Student: The site on regulatory protein RecX is mostly helical, with hydrophobic side chains lying among charged and polar ones. How does a nanobody cover the greasy parts without burying polar groups that would rather stay in water?

The target is: MTSTDTEEIMRNKAEIYCAAAERCLSDVTSKLIQWGASPEAMERILSHLLEERYLDEKRYAQAFVRDKYRFNGWGRLKIAMALRQKGIPNEPIDAGLNEIDEREYRQTLKALLQRKRKTVKGKTAYEQNGKLIRLALGKGYEMNEILRVLKQPTDEDSLE

The starting nanobody is: QVQLVESGGGLVQAGGSLRLSCAASGFTLSDYAVAWFRRAPGKEREFVAAINGNGSITFYTDSVKGRFTISRDHAKNTVSLQMNSLRPEDTAVYYCAAIPGNFILVFESRYDYWGQGTRVTVSA

The two are predicted to dock like this:
Amino acid sequence: MTSTDTEEIMRNKAEIYCAAAERCLSDVTSKLIQWGASPEAMERILSHLLEERYLDEKRYAQAFVRDKYRFNGWGRLKIAMALRQKGIPNEPIDAGLNEIDEREYRQTLKALLQRKRKTVKGKTAYEQNGKLIRLALGKGYEMNEILRVLKQPTDEDSLE
Amino acid sequence: QVQLVESGGGLVQAGGSLRLSCAASGFTLSDYAVAWFRRAPGKEREFVAAINGNGSITFYTDSVKGRFTISRDHAKNTVSLQMNSLRPEDTAVYYCAAIPGNFILVFESRYDYWGQGTRVTVSA
Repeated sequence: MTSTDTEEIMRNKAEIYCAAAERCLSDVTSKLIQWGASPEAMERILSHLLEERYLDEKRYAQAFVRDKYRFNGWGRLKIAMALRQKGIPNEPIDAGLNEIDEREYRQTLKALLQRKRKTVKGKTAYEQNGKLIRLALGKGYEMNEILRVLKQPTDEDSLE
Repeated sequence: QVQLVESGGGLVQAGGSLRLSCAASGFTLSDYAVAWFRRAPGKEREFVAAINGNGSITFYTDSVKGRFTISRDHAKNTVSLQMNSLRPEDTAVYYCAAIPGNFILVFESRYDYWGQGTRVTVSA
């Protein structure tokens, strides 16, 4: 778009953009820059979207956290880093992460490690555990959680 | 440990130029959006210019478009604001601010790191 939209037109377009999917503040900022908004118009439009709950950073973080840990297998550290890269403040990030069910989180990590143990190469269990730790750290899991899961009996000895 | 330091402020006659610099220590600015804000005497602090982490997007308040240029130097770990055709209305304390990410934000409350400011005085 090479021409500048009026502030009212840009506000309406931003509302539609937010209605189509959960958006964060930086997503909408990028669109408003593309549409030619001045900083003053952008401030008014973004404030309006926040006041009317078209944008809600806690709601965004909650959805992002749920999606990444359940469907991508990410640990909390990687999720937090990704949200920071989107410009989400720490308070919404922490709120979203704190809603993770600790039992489900640990079961997801346990399942990941058990699946990967079957394919990880190593001469000893000690060498295999070292590789598993590095893999889980790369997925963003906390060291204390990884070590806790590695000390538990394998699920091959139980069905649940 | 993590610091932003502004430099390059001073006294200049109207029509003159100054170049402000924002240097980071303790972290790499190329991972951060950087903005300049200014506070004129008796006024609230206002957005001036911003650049995203990789430098592909710049954004300016209308009153400085065409006169100010924001740029980054990854090798020096700095962001600069070249200020040309200065006017008395540009007199202010200028602050640089940073937030992680490859985007731009105009709300000052969203920036995590701040310099202490550098004073620019433009005489008539």

Tutor: We can compare single replacements, each against the best design so far. All structures and outcomes here come from computational prediction, not measurement. Numbering runs sequentially along each chain, without an antibody scheme.

Student: What does Val106Ala do, in the binder's CDR3 loop?

Tutor: It is predicted to be very damaging. Val106 rests against the target's Met42, and with alanine the model cannot place the binder reliably. Losing two methyl groups probably leaves that contact underfilled.

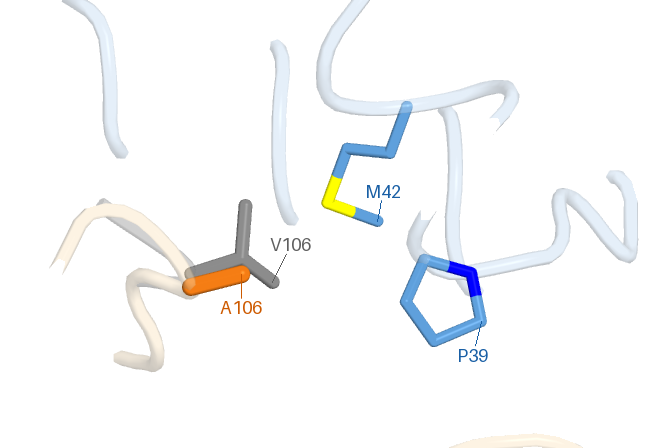
Val106Ala is shown with the old side chain in gray, the new one in orange, and target Pro39 and Met42 in blue. In every panel, a dashed line is a polar contact in that particular model; a bond that most other predictions lack is treated as absent in the text.

Student: What about Phe103His, in the same loop?

Tutor: That mutant is less likely to bind, by the model. Phe103 lies against target Ser26, Gln85, Lys86 and Gly87. Histidine offers a more polar ring, but no dependable arrangement of the complex emerges to explain the loss.

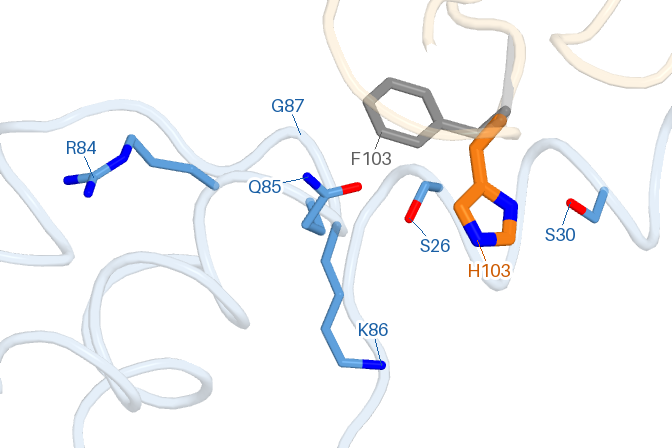
Phe103His is shown near target Ser26, Gln85, Lys86 and Gly87.

Student: And Val106Met?

Tutor: It is predicted to be severely damaging, and the binder's position becomes uncertain. Since both a shorter and a longer side chain fare badly, I infer that the space beside target Met42 suits compact, branched valine.

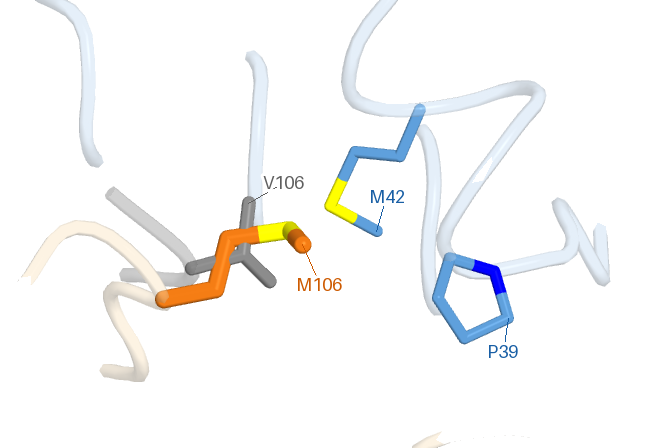
Val106Met is shown beside target Pro39 and Met42.

Student: How does Phe103Asn fare?

Tutor: By the model, it is far more likely to bind, and it becomes the best design so far. Of the ring's target contacts, asparagine keeps only Ser26. Elsewhere, binder Val106 gains contact with target Glu43, while binder Arg110 loses a hydrogen bond to the backbone of target Gly87. A small amide may suit these polar surroundings better than a bulky ring.

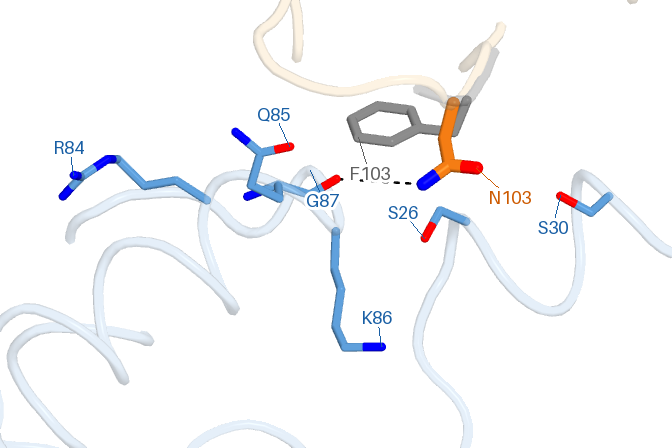
Phe103Asn is shown with target Ser26, Gln85, Lys86 and Gly87.

Student: With Asn103 in place, what does Phe107Leu do?

Tutor: It is predicted to be highly damaging. This CDR3 ring lies on target Glu43 and Leu46, and leucine yields no trustworthy complex. Leucine is hydrophobic too, so the ring's size or flat shape probably matters.

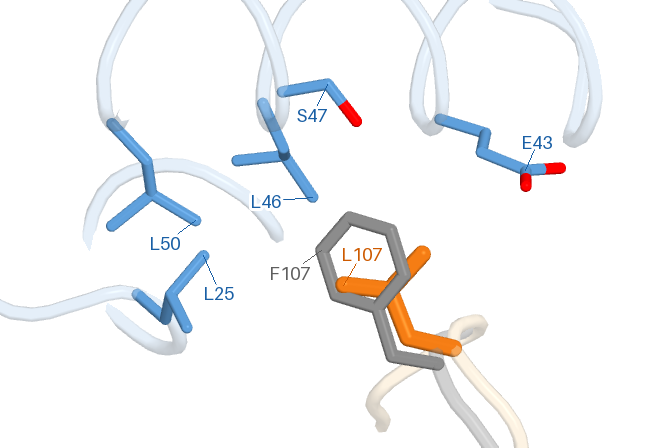
Phe107Leu is shown near target Leu25, Glu43 and Leu46.

Student: And Pro100Phe, earlier in CDR3?

Tutor: That replacement is predicted to be advantageous, and it is carried forward. Proline only grazes target Arg84 and Gln85, whereas phenylalanine settles against both and reaches Met81. The ring plausibly covers methionine and the carbon stretches of the two polar side chains. Binder Val106 also gains target Pro39, though binder Leu105 leaves Ser26.

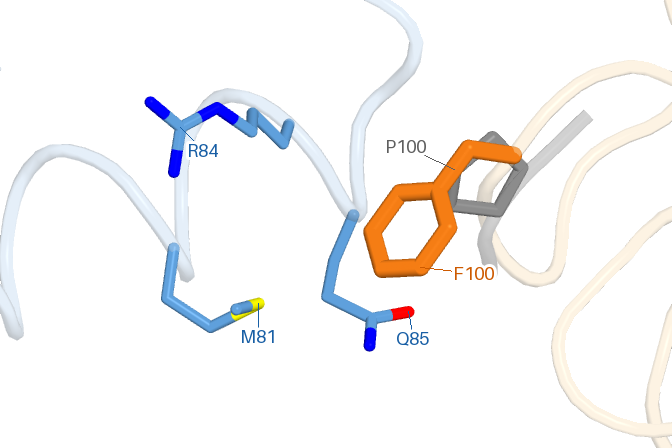
Pro100Phe is shown with target Met81, Arg84 and Gln85.

Student: What happens with Phe107Glu?

Tutor: The mutant is much less likely to bind, by the model. The ring that covers target Glu43 and Leu46 is gone, and the binder has no reliable placement. Repulsion from Glu43 could contribute, but the leucine result suggests that losing the ring is enough.

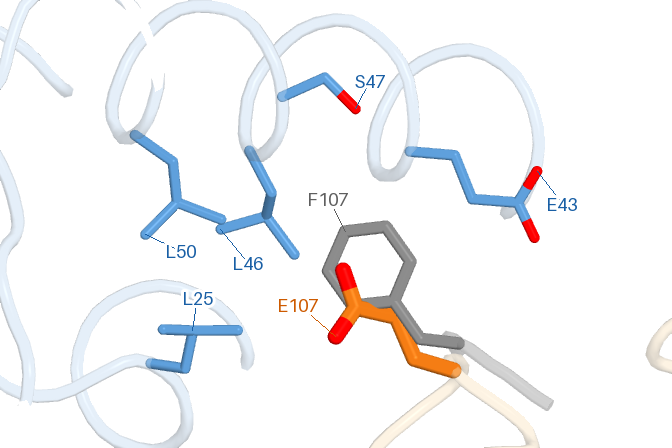
Phe107Glu is shown near target Leu25, Glu43 and Leu46.

Student: What about Ile57Glu, in CDR2?

Tutor: It is predicted to be tolerated, with no real gain, so isoleucine stays. Glutamate keeps the contact with target Ile33 and adds a hydrogen bond to Ser30. However, binder Thr61 loses its hydrogen bond to target Glu40, and binder Val106 leaves Pro39. These changes may cancel.

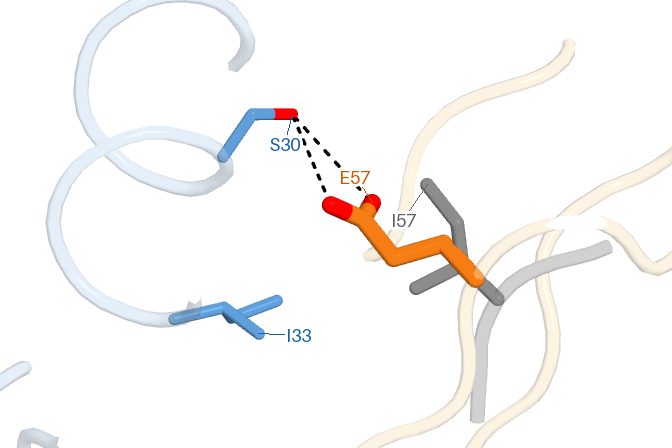
Ile57Glu is shown beside target Ser30 and Ile33.

Student: Back in CDR3, how does Leu105Ser do?

Tutor: By the model, it is about as likely to bind, and it is not kept. Leucine touches target Leu25, while serine finds no lasting partner. Binder Ile104 picks up contact with target Ile33, which may compensate.

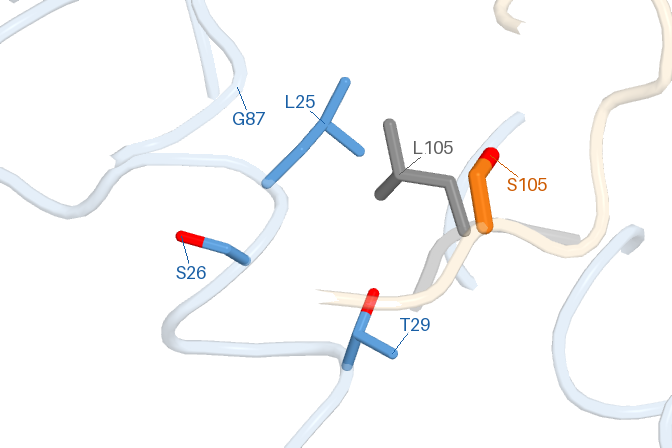
Leu105Ser is shown near target Leu25, Ser26 and Thr29.

Student: And Asn103Arg?

Tutor: It is predicted to be strongly damaging. In the best design so far, Asn103 touches target Ser26 and hydrogen-bonds to the backbone of Gln85. Arginine trades that bond for one to Ser26 and a salt bridge with target Asp27, but presses its positive charge close to target Lys86. Repulsion or bulk may outweigh the new bonds.

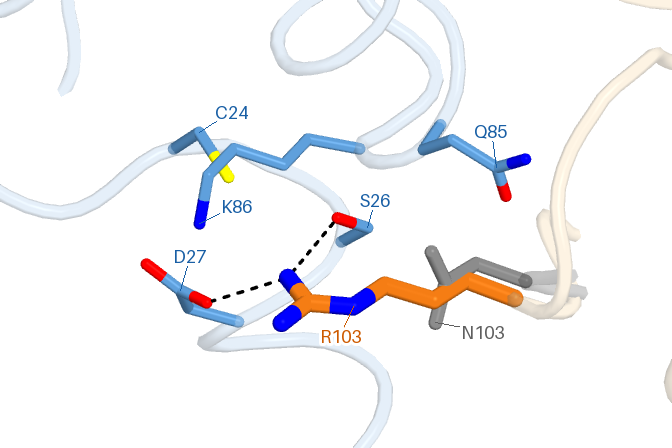
Asn103Arg is shown with target Ser26, Asp27, Gln85 and Lys86.

Student: What does Asn103His do there?

Tutor: It makes the design less likely to bind, by the model. Histidine touches target Ser26 and Lys86 but lacks the bond to Gln85. Phenylalanine, arginine and histidine all reach Lys86 and all trail asparagine, which suggests that a smaller residue fits better.

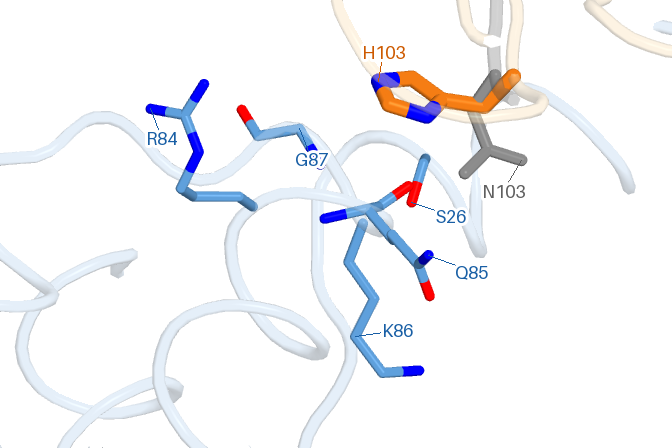
Asn103His is shown near target Ser26, Gln85 and Lys86.

Student: How about Arg110Leu, further along CDR3?

Tutor: This is predicted to be very damaging. Arg110 forms a salt bridge with target Glu57 and leans on Pro89. Leucine loses both and merely brushes target Leu25, so the position appears to need reach and positive charge.

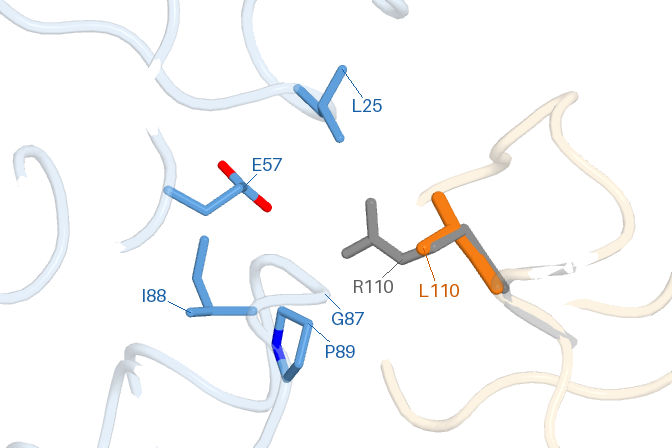
Arg110Leu is shown with target Leu25, Glu57 and Pro89.

Student: What is the result for Leu105Trp?

Tutor: By the model, that mutant is far less likely to bind. Tryptophan keeps target Leu25 and adds Ser26 and Gly87, so the contacts alone do not explain it. The large ring may crowd the loop.

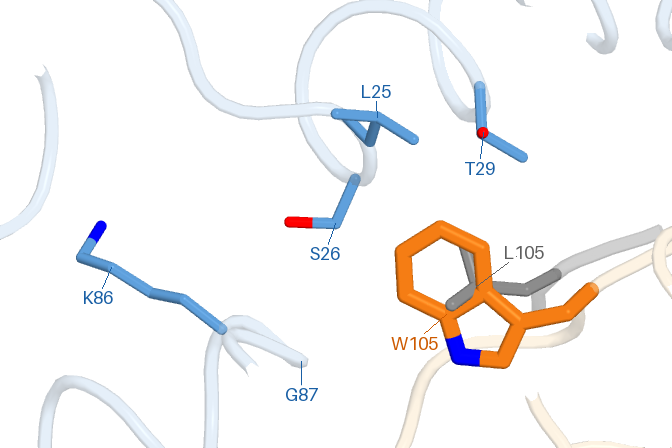
Leu105Trp is shown beside target Leu25, Ser26 and Gly87.

Student: And Ile104Phe, next door?

Tutor: It is predicted to be advantageous and gives a new best design so far. Ile104 contacts target Ile33 in the starting design, but by now only skims Thr29. Phenylalanine reaches Ile33, and this hydrophobic contact seems to outweigh the accompanying loss of binder Asn103's hydrogen bond to target Gln85.

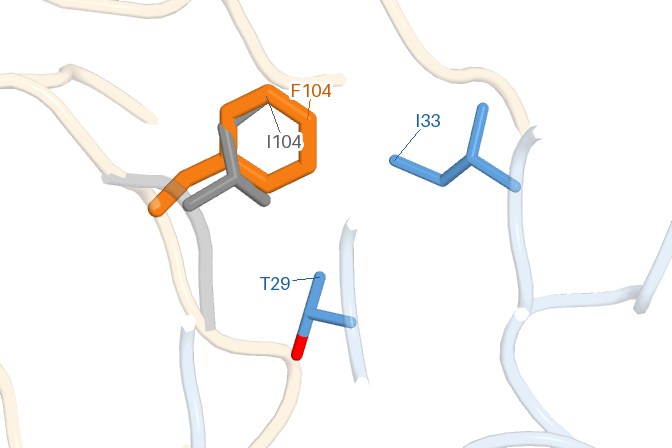
Ile104Phe is shown with target Thr29 and Ile33.

Student: What does Leu105Asp do?

Tutor: It is predicted to be severely damaging. Leucine's contact with target Leu25 dwindles to a faint touch. Because serine gives up that contact without harm, the likelier cost is placing a charge beside a hydrophobic residue.

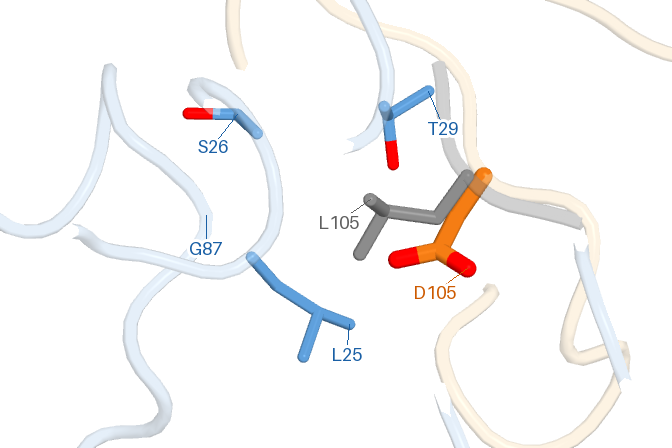
Leu105Asp is shown near target Leu25, Ser26 and Thr29.

Student: And Ser109Asp?

Tutor: That is predicted to be tolerated, without benefit, so serine stays. Neither residue makes a stable target contact at this CDR3 position, which probably explains the indifference.

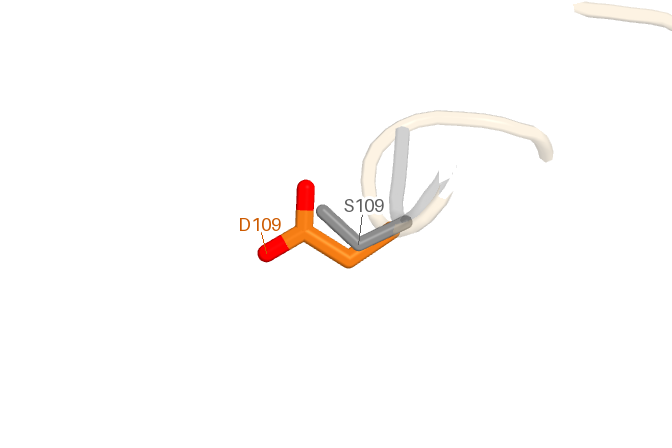
Ser109Asp is shown with no target residue close enough to draw.

Student: Which design is best overall?

Tutor: The one combining Pro100Phe, Phe103Asn and Ile104Phe. By the model, it is far more likely to bind than the start, and its interface is predicted with confidence.

Its sequence is: QVQLVESGGGLVQAGGSLRLSCAASGFTLSDYAVAWFRRAPGKEREFVAAINGNGSITFYTDSVKGRFTISRDHAKNTVSLQMNSLRPEDTAVYYCAAIFGNNFLVFESRYDYWGQGTRVTVSA

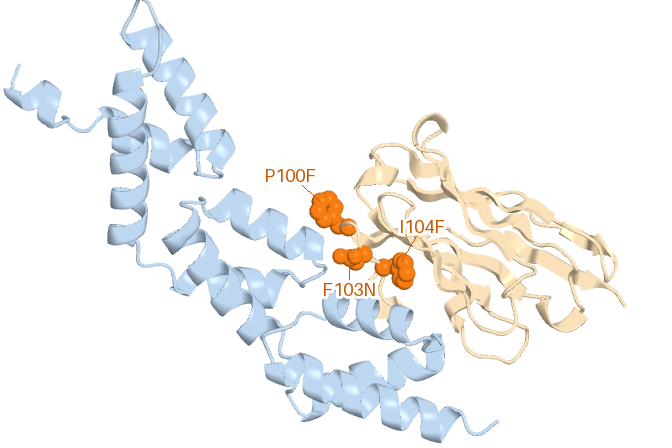
The final complex is shown with the target in pale blue, the binder in pale orange, and side chains that differ from the start as orange spheres.

Student: So what does this target want from a binder?

Tutor: The predictions favor a CDR3 with well-fitted hydrophobic side chains: Phe100 on target Met81, Arg84 and Gln85, Phe104 on Ile33, compact Val106 on Pro39, Met42 and Glu43, and Phe107 on Glu43 and Leu46. They also favor small, neutral Asn103 beside target Ser26, and positive Arg110 paired with Glu57. Outside that loop, binder Phe47 and Phe59 cover target Pro39, and binder Thr61 hydrogen-bonds to Glu40, although no mutant tests these three.

Binder positions 57 and 109 accept the acidic residues tried there, and 105 accepts leucine or serine. The predictions argue against bulky residues at 103, tryptophan or aspartate at 105, resizing Val106, and removing either the ring at 107 or the arginine at 110. Extra contacts seem to help only when size and charge suit their surroundings.